# Lab notes on a minibinder for a PTS sugar transporter subunit IIA

The most distinctive residue of this site is a methionine that sits on an exposed loop beside a second methionine, a greasy patch on a surface otherwise rich in acids. The target is the PTS sugar transporter subunit IIA from Vagococcus fluvialis, or possibly one domain of it; proteins of this family pass phosphate along during bacterial sugar uptake. The binder is a 65-residue minibinder made of helices. All structures here are modelled, and any effect on binding is a computed prediction, not a laboratory measurement.

Target sequence: MEIPTMTTQEEVVETEVVTESAHVSFDISSVATGTLIPIEEVEDDVFSQKMMGEGFAVNPDENKEVVSPVSGVVTSVFPSLHAIGLETAEGLEVLVHMGLDTVQMKEKAFDVKVAVGETVEQGQLLAHANWDLVVSENKGTTIVVVFTNSQKTESFTLNHTGAVNLGDKVGTIKM

Starting binder sequence: SRERLERYFRAFVKYEDLLEIFLERVARNDPELYELLKERFREYFKGKDPDFFERLIERVERAAQ

Modelled complex:
């Protein structure tokens, strides 16, 4: 009896009143082609010490494409265009942070292709990155994906490290 | 501890853009640490841009409800 008795009007057997206590699990995909590393290996304490939450990172190769790790709604695009916030239907809050210290860049390295309020699919293009410009300003190119409300999740499991293509499934969130 | 407080302060002073998200996380999970961090950053922004910080705190506290 996981279904409350108040479901009589919704007595359809397909009451997916999957109770609010049921766990929802979904895949997380790589945001770029390159080398995927555990969050603890990021060369910035803010990320590597999980101060922003659980996550992972990708050191991109020469490809300019940065894609969404989840399906959801764009909740923010930072003024310097270096970070994009997303929220999934399950309530997971995700930040895609392109590069390290890139908020401090003098020139804009990122051409964001999405807008706040837009619904995006997992693997959808979020931005084009000019990695040569990032390097020319002596900034790191590591793309960090953090789940900023990860304390609400039961777990995040990273299933892969090393060489990865954008869009590859690389981990699982259990809510 | 004061040592942990200063570690967080030093980490986020260079990441003012991420500070709002960080403080939202702390406000939800550790209200006592949040109040300490709020006062530490308020002191820092007093000589820089106190209005920016107070508007940030308003957003954080609204979001953390």
């Amino acid at each position: 009896m996981e279904i409350p008795t108040m479901t009589t009007q919704e007595e359809v057997v397909e009451t997916e009143v999957v109770t609010e206590s049921a766990h929802v699990s979904f895949d997380i995909s790589s945001v770029a082609t390159g080398t995927l590393i555990p969050i603890e290996e990021v060369e910035d304490d803010v990320f590597s010490q999980k101060m922003m939450g659980e996550g992972f990172a990708v050191n991109p190769d020469e490809n300019k494409e940065v894609v969404s790790p989840v399906s959801g709604v764009v909740t923010s695009v930072f003024p310097s265009l270096h970070a994009i916030g997303l929220e999934t239907a399950e309530g997971l809050e995700v930040l895609v942070h392109m590069g390290l210290d890139t908020v401090q860049m003098k020139e804009k390295a990122f051409d964001v292709k999405v807008a706040v309020g837009e619904t995006v699919e997992q693997g959808q293009l979020l931005a084009h990155a000019n990695w040569d410009l990032v390097v020319s300003e002596n900034k790191g190119t590591t793309i960090v994906v953090v789940f900023t409300n990860s304390q609400k999740t039961e777990s995040f499991t990273l299933n892969h490290t090393g060489a990865v293509n954008l869009g590859d499934k690389v981990g699982t969130i259990k809510m | 501890s004061r040592e942990r407080l200063e570690r967080y302060f030093r980490a986020f002073v260079k990441y003012e853009d991420l500070l709002e998200i960080f403080l939202e996380r702390v406000a939800r999970n550790d209200p006592e640490l949040y109040e300490l961090l709020k006062e530490r950053f308020r002191e820092y922004f007093k000589g820089k841009d106190p209005d920016f910080f107070e508007r940030l705190i308003e957003r954080v506290e609204r979001a953390a409800q």

The distinctive methionine is the target's Met51, with Met52 next to it. In the starting model, four binder residues pack on Met51: Tyr8, Ala11 and Phe12 from helix 1, and Phe22 from helix 2. To one side lie the target's acids Asp44 and Asp101, which the binder meets with Lys14 and Tyr15. To the other side runs the stretch from Thr148 to Gln151, where the binder's Arg25 and Asn29 sit. Between them, the binder's Leu18 and Ile21 reach toward the target's Phe47, Phe78, Leu95 and His97. Each trial below changes the baseline, meaning the best design so far.

## The methionine loop and the helices facing it

Trial 1 makes the mutation F12M in helix 1 of the binder. The mutant is a better predicted binder than the starting design, and it becomes the baseline. Phe12 packs on the target's Val46, Met51 and Met52; Met12 keeps Val46 and Met51 but lets go of Met52. Elsewhere, the binder's Ile21 loses its packing on Leu95. The new side chain is still nonpolar, which suits these neighbors, but the contact list shrinks and so does not explain the gain.

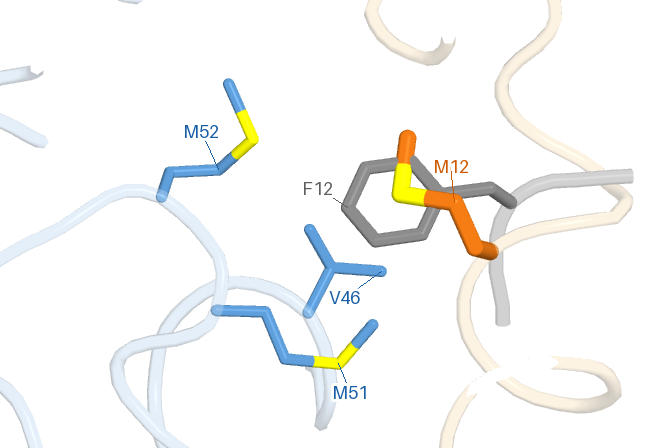
Close-up of F12M with the target's Val46, Met51 and Met52; the old side chain is gray, the new one orange and the target's residues blue. Here and below, any dashes link polar atoms that lie close in one sampled model; a bond that most other predictions lack is treated as absent in the text.

Trial 2 makes the mutation R59E in helix 4 of the binder. Predicted affinity is about the same, and the baseline stands. Neither Arg59 nor Glu59 has a steady contact with the target. The swap reverses a charge, but it does so away from the interface, which probably accounts for the small effect.

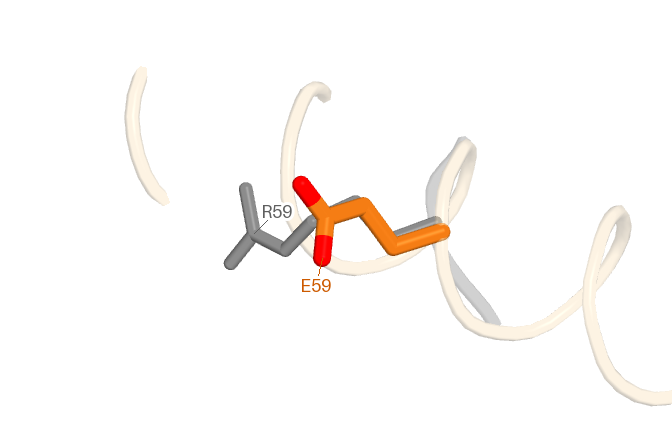
Close-up of R59E, where no target residue is close enough to be drawn.

Trial 3 makes the mutation R25V in helix 2 of the binder. It is disfavored by the calculation, and the baseline is kept. The side chain of Arg25 hydrogen-bonds to the backbone of the target's Met51 and Thr148 and also to Gln151, while packing on Met52 and Thr148. Val25 keeps the packing and loses every hydrogen bond, as a nonpolar side chain must. Other contacts shift too: the binder's Arg7 gains a salt bridge with Asp45, while Asp17 loses its hydrogen bond to His82 and Leu18 its packing on Met52. The likeliest reason for the decline is the loss of Arg25's polar contacts, which the gains elsewhere do not appear to offset.

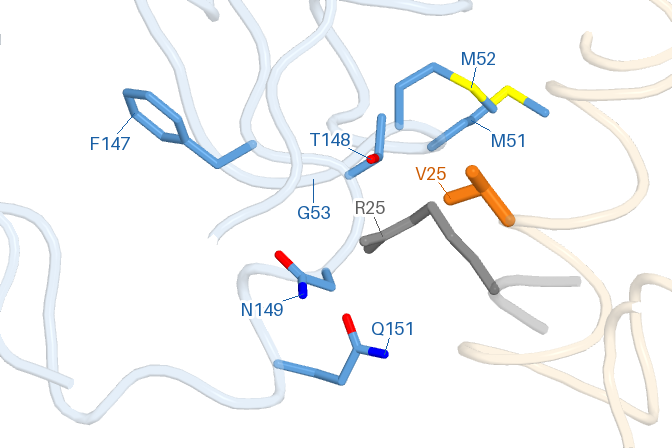
Close-up of R25V with the target's Met51, Met52, Gly53, Phe147, Thr148, Asn149 and Gln151.

Trial 4 combines A11R in helix 1 with F22M in helix 2, as A11R/F22M. The pair is predicted to weaken binding, so the baseline does not change. Ala11 packs on the target's Met51; Arg11 still does, and adds packing and a salt bridge with Asp45. Met22 widens Phe22's contact with Met51 to include Val46 and Met52. Yet the binder's Lys14 loses its salt bridges with both Asp44 and Asp101, and Met12 loses Val46. Those losses may outweigh the new contacts, though the trial cannot say which mutation is responsible.

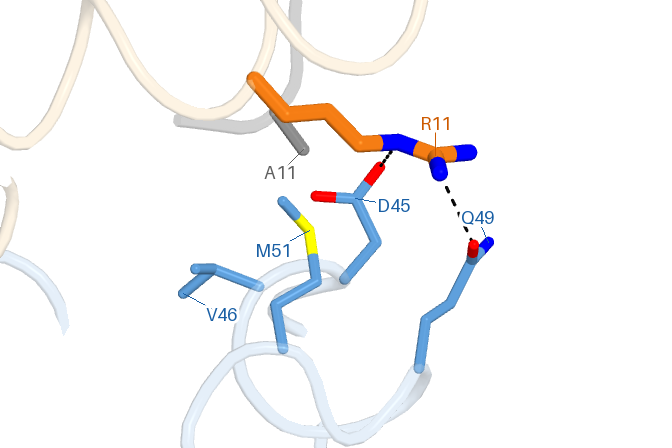
Close-up of A11R with the target's Asp45, Val46, Gln49 and Met51.

Trial 5 combines M12R in helix 1 with D17M at the start of helix 2, as M12R/D17M. This double mutant is a far poorer predicted binder, and the baseline survives. Met12 packs on the target's Val46 and Met51, whereas Arg12 has no steady contact. Asp17 packs on Phe78 and Val103 and hydrogen-bonds to His82; Met17 packs on Ser80 and Val103 without that bond. The whole binder also shifts in its modelled position, and Tyr8 and Ala11 both come away from Met51. Putting a charge where a nonpolar side chain met nonpolar residues is a plausible cause, but the loss of Asp17 is mixed in with it.

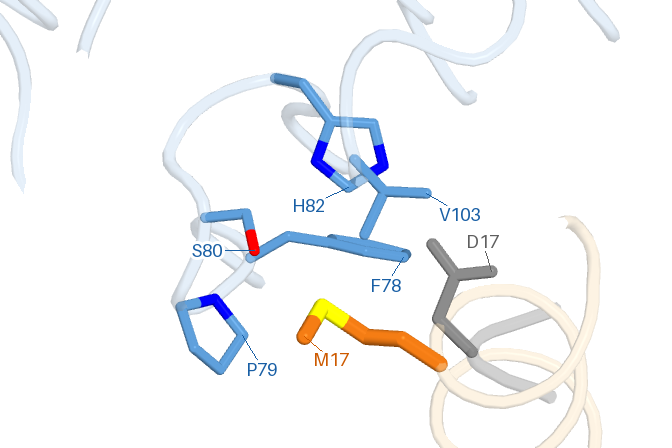
Close-up of D17M with the target's Phe78, Pro79, Ser80, His82 and Val103.

## The edge from Thr148 to Gln151

Trial 6 combines R25A and N29E, both in helix 2, as R25A/N29E. Predicted affinity decreases, and the baseline remains. Ala25 has no steady contact with the target, so the hydrogen bonds to Met51, Thr148 and Gln151 vanish along with the packing on Met52 and Thr148. Glu29 still packs on Gln151, as Asn29 does. The result agrees with R25V, where the same hydrogen bonds were lost, and again suggests that Arg25 matters; any share owed to N29E stays unknown.

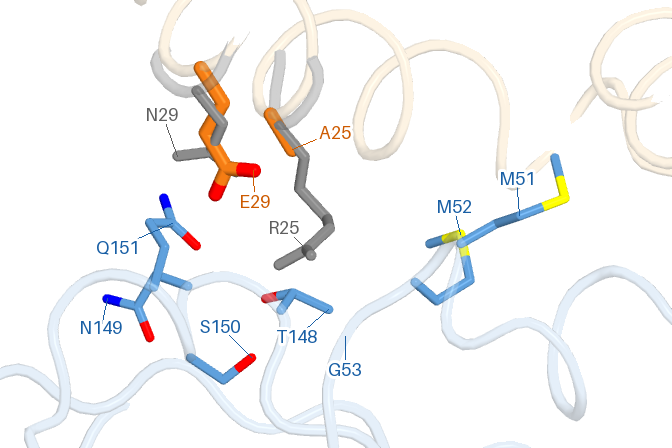
Close-up of R25A/N29E with the target's Met51, Met52, Gly53, Thr148, Asn149, Ser150 and Gln151.

Trial 7 makes the mutation N29V in helix 2 of the binder. The calculation sees little difference, and the baseline stays in place. Val29 packs on the target's Gln151 just as Asn29 does. Nearby, the binder's Arg25 exchanges its packing on Thr148 for packing on Gly53 and a hydrogen bond to Ser150, and Phe22 adds Met52. Since the one direct contact is kept, side-chain polarity probably counts for little here.

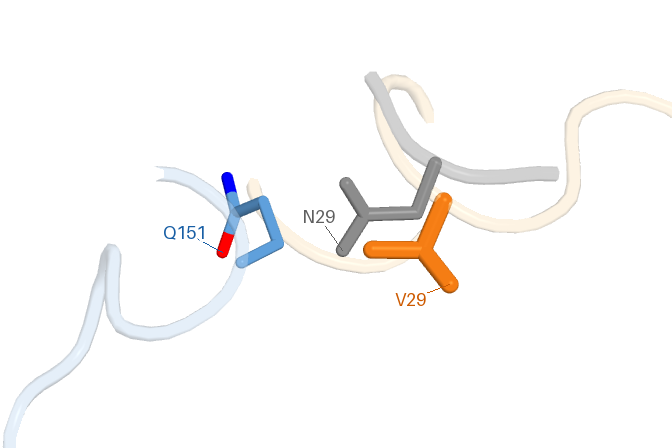
Close-up of N29V with the target's Gln151.

## The acidic pair, Asp44 and Asp101

Trial 8 makes the mutation K14R in helix 1 of the binder. Predicted affinity barely moves, and the baseline is unchanged. Lys14 forms salt bridges with the target's Asp44 and Asp101, and Arg14 forms the same two. One positive side chain replaces another, so the like result is what the charges would suggest.

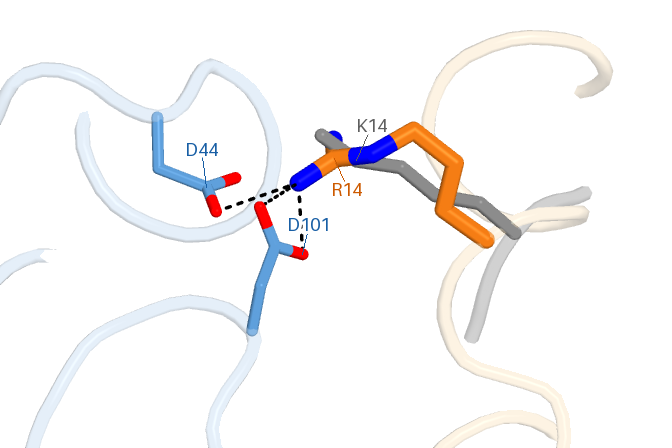
Close-up of K14R with the target's Asp44 and Asp101.

Trial 9 makes the mutation Y15I in the loop between helices 1 and 2 of the binder. It is expected to reduce affinity, and the baseline holds. Tyr15 hydrogen-bonds to the target's Asp44 and Asp101 and packs on Asp44 and Val46. Ile15 keeps only the packing on Val46, and the neighboring Lys14 loses its salt bridges with both acids. A nonpolar side chain cannot answer two acids, which is the probable reason for the loss.

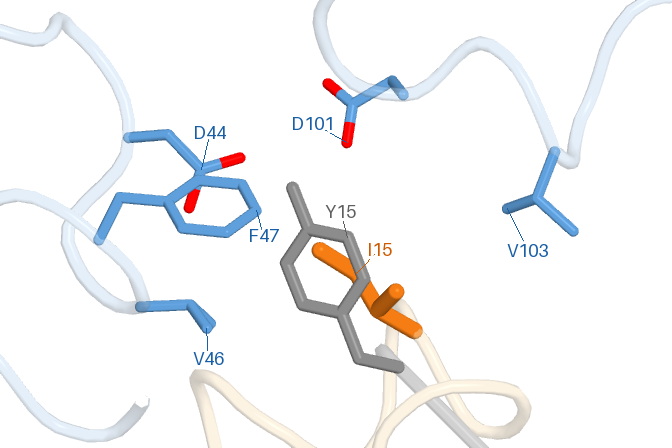
Close-up of Y15I with the target's Asp44, Val46, Phe47, Asp101 and Val103.

Trial 10 makes the mutation Y15K at the same loop position. It is predicted to strengthen binding, and the design carrying it becomes the baseline. Lys15 forms salt bridges with the target's Asp44 and Asp101 where Tyr15 had hydrogen bonds, and it still packs on Val46. Lys14 loses its own salt bridges with the two acids, so the charge contact passes from one lysine to the next. The gain probably comes from placing a positive charge at position 15, between two negative ones.

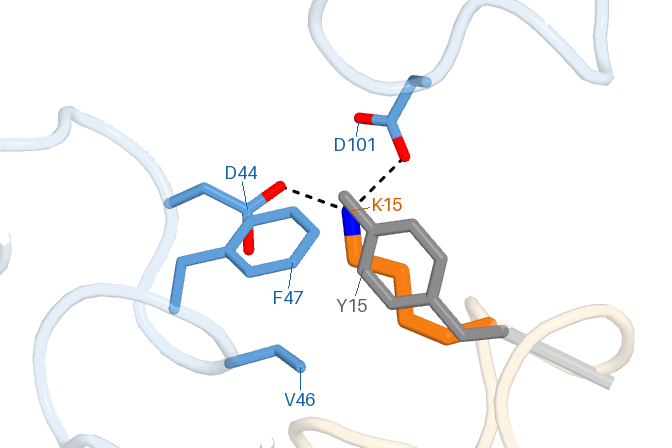
Close-up of Y15K with the target's Asp44, Val46, Phe47 and Asp101.

Trial 11 makes the mutation K15F, again at this loop position. The calculation disfavors it strongly, and the baseline with Lys15 is retained. Phe15 packs on the target's Val46 and Asp101, but both salt bridges are gone. An aromatic ring offers no charge to Asp44 or Asp101, which likely explains the drop and matches the poor showing of isoleucine here.

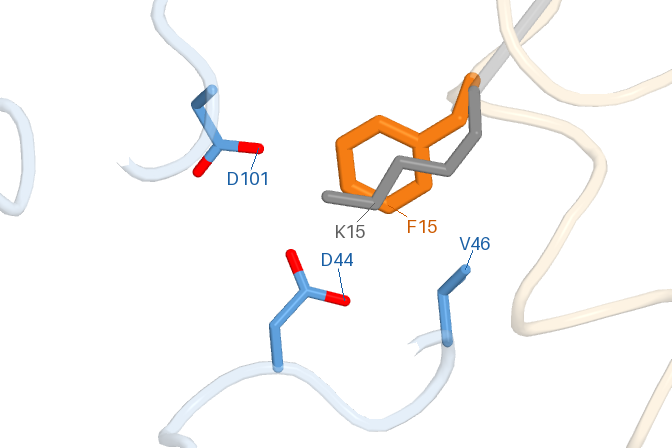
Close-up of K15F with the target's Asp44, Val46 and Asp101.

## Around the rim, from Asp45 to Glu93

Trial 12 combines A11I in helix 1 with E24K in helix 2, as A11I/E24K. The double mutant is favored by the calculation, and it becomes the baseline. Ala11 packs only on the target's Met51, while the larger Ile11 packs on Asp45, Val46 and Met51. Residue 24 has no steady contact with the target either as glutamate or as lysine. The added nonpolar surface at position 11 is a reasonable explanation, but the two mutations were never tried apart, so the credit stays shared.

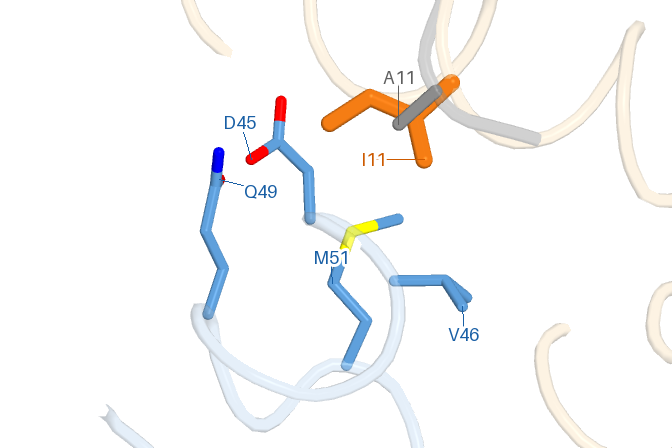
Close-up of A11I with the target's Asp45, Val46, Gln49 and Met51.

Trial 13 makes the mutation R28K in helix 2 of the binder. It comes out roughly level in predicted affinity, and the baseline stays. Arg28 forms a salt bridge with the target's Glu93; Lys28 does not, and only grazes Gln151. Losing the salt bridge costs little in the prediction, perhaps because that contact contributes little to begin with.

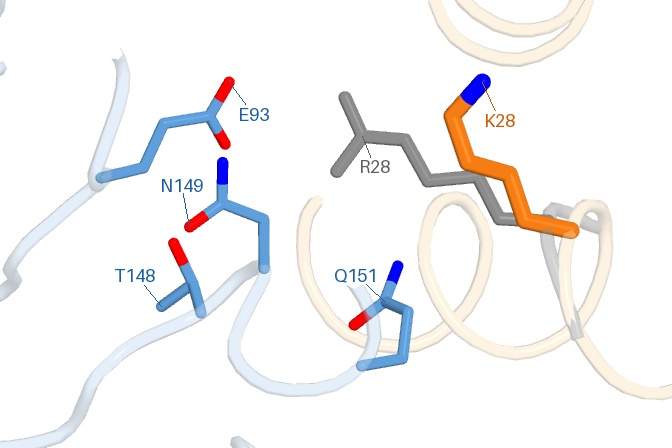
Close-up of R28K with the target's Glu93, Thr148, Asn149 and Gln151.

Trial 14 makes the mutation R7Q in helix 1 of the binder. No clear change in binding is predicted, and the baseline is kept. Arg7 hydrogen-bonds to the target's Gln49, while Gln7 makes only slight contact with it. This hydrogen bond, too, seems to carry little weight.

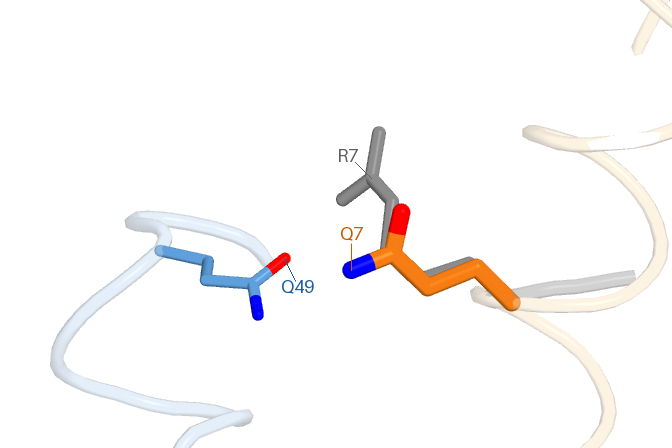
Close-up of R7Q with the target's Gln49.

Trial 15 makes the mutation F22L in helix 2 of the binder. Predicted binding is essentially unaltered, and the baseline stands. Phe22 packs on the target's Met51; Leu22 packs on Val46, Met51 and Met52, while the binder's Met12 gives up Val46. Both side chains are nonpolar and both cover Met51, so an aromatic ring does not appear to be required.

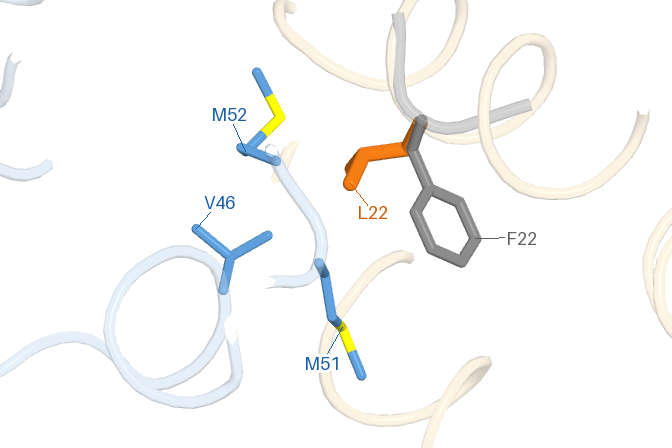
Close-up of F22L with the target's Val46, Met51 and Met52.

Trial 16 combines R7T in helix 1 with L18K in helix 2, as R7T/L18K. The pair is a poorer predicted binder, and the baseline carries on. Thr7 has no steady contact, so the hydrogen bond to the target's Gln49 is lost. Leu18 packs on Val46, Phe47, Met52 and His97; Lys18 loses Val46, keeps the other three and gains a hydrogen bond to His97. A charged side chain among mostly nonpolar neighbors is a likely source of the decline, especially as R7Q alone changed little, but R7T itself was not tested separately.

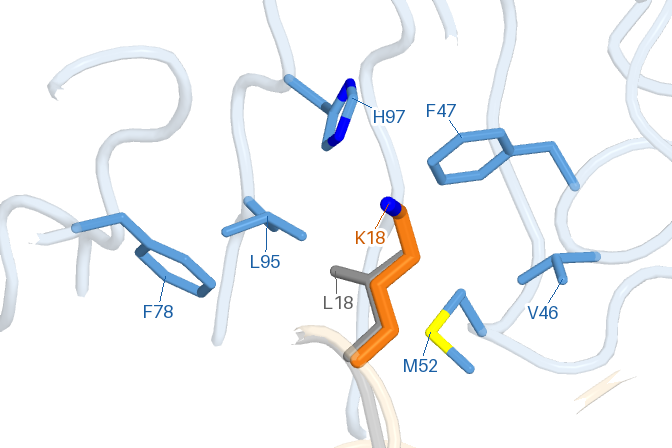
Close-up of L18K with the target's Val46, Phe47, Met52, Phe78, Leu95 and His97.

Trial 17 makes the mutation R28W in helix 2 of the binder. The calculation rates it on a par with the baseline, which is not replaced. Trp28 gives up the salt bridge with the target's Glu93 and packs on Gln151 and Lys152 instead. The binder's Met12 and Phe22 each gain Met52, while Ile21 loses Leu95. New packing may simply balance what is lost, in keeping with the tolerance seen with R28K.

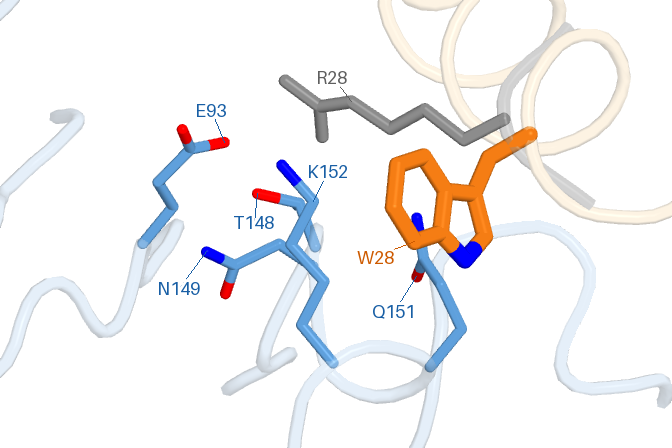
Close-up of R28W with the target's Glu93, Thr148, Asn149, Gln151 and Lys152.

Trial 18 makes the mutation Y8Q in helix 1 of the binder. Predicted affinity stays about where it was, and so does the baseline. Tyr8 packs on the target's Met51, and Gln8 does the same. With that contact preserved, the aromatic ring seems dispensable at this position.

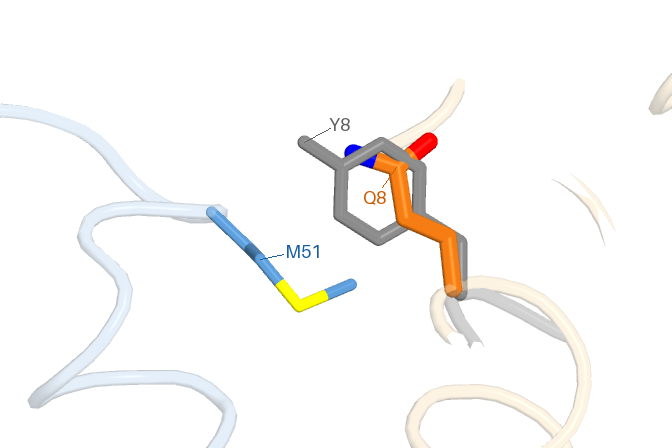
Close-up of Y8Q with the target's Met51.

Trial 19 makes the mutation K15H in the loop between helices 1 and 2. It is predicted to bind about as well as the baseline, which keeps its place. Lys15 has salt bridges with the target's Asp44 and Asp101; His15 has a hydrogen bond to Asp44 alone, and both pack on Val46. Histidine is polar and can carry a positive charge, which may be why it holds up where isoleucine and phenylalanine do not.

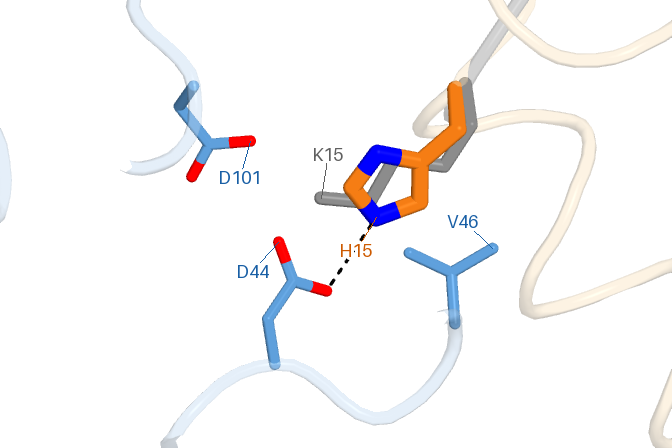
Close-up of K15H with the target's Asp44, Val46 and Asp101.

## The complete interface

The overall best is the design from trial 12, which carries F12M, Y15K, A11I and E24K. It is a far better predicted binder than the starting design, and its modelled interface is a confident one.

Final binder sequence: SRERLERYFRIMVKKEDLLEIFLKRVARNDPELYELLKERFREYFKGKDPDFFERLIERVERAAQ

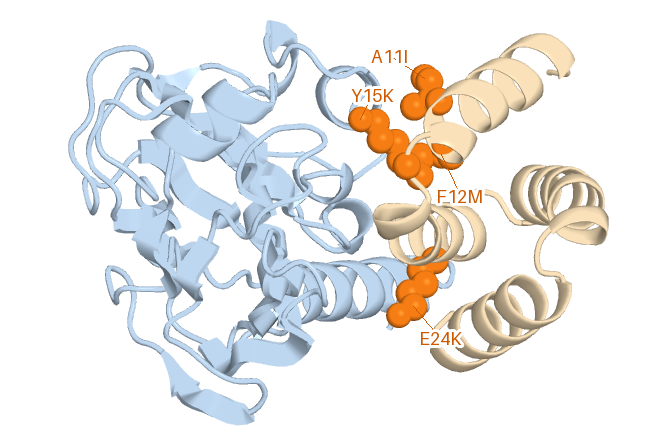
The whole final complex, target pale blue and binder pale orange, with the side chains that differ from the start as orange spheres.

## What this target wants from a binder

The predictions favor a binder that covers the target's Met51 with nonpolar side chains and meets the acids beside it with positive charge.

Position 15 gives the clearest lesson. Facing the target's Asp44 and Asp101, lysine is predicted to beat tyrosine, and histidine does about as well as lysine. Isoleucine and phenylalanine, which offer these acids neither charge nor a hydrogen bond, are to be avoided. At position 14, lysine and arginine are interchangeable in the calculation.

Against Met51 and Val46, methionine is favored over phenylalanine at position 12. Arginine there appeared only in a double mutant that fared very badly, so it is best avoided, though its own share is uncertain. Position 11 probably benefits from a larger nonpolar side chain such as isoleucine; arginine did poorly there, but each was tried only alongside another mutation. Position 22 accepts phenylalanine or leucine, and position 8 accepts tyrosine or glutamine, as long as Met51 stays covered.

Position 25 calls for arginine, whose side chain hydrogen-bonds to the backbone of the target's Met51 and Thr148 and to Gln151. Valine in its place is predicted to weaken binding, and alanine did so too in a pair. Position 18 probably wants to stay nonpolar, facing Val46, Phe47, Met52 and His97. Asp17, with its hydrogen bond to His82, is prudent to keep, though its replacement was never tested alone.

Positions 7, 28 and 29 tolerate at least some substitutions, and position 59 lies off the interface, so the predictions give little reason to expect gains from the changes tried there. A new contact is not a gain in itself: Arg11 won a salt bridge with Asp45, and Lys18 a hydrogen bond to His97, in designs that were still predicted to bind less well.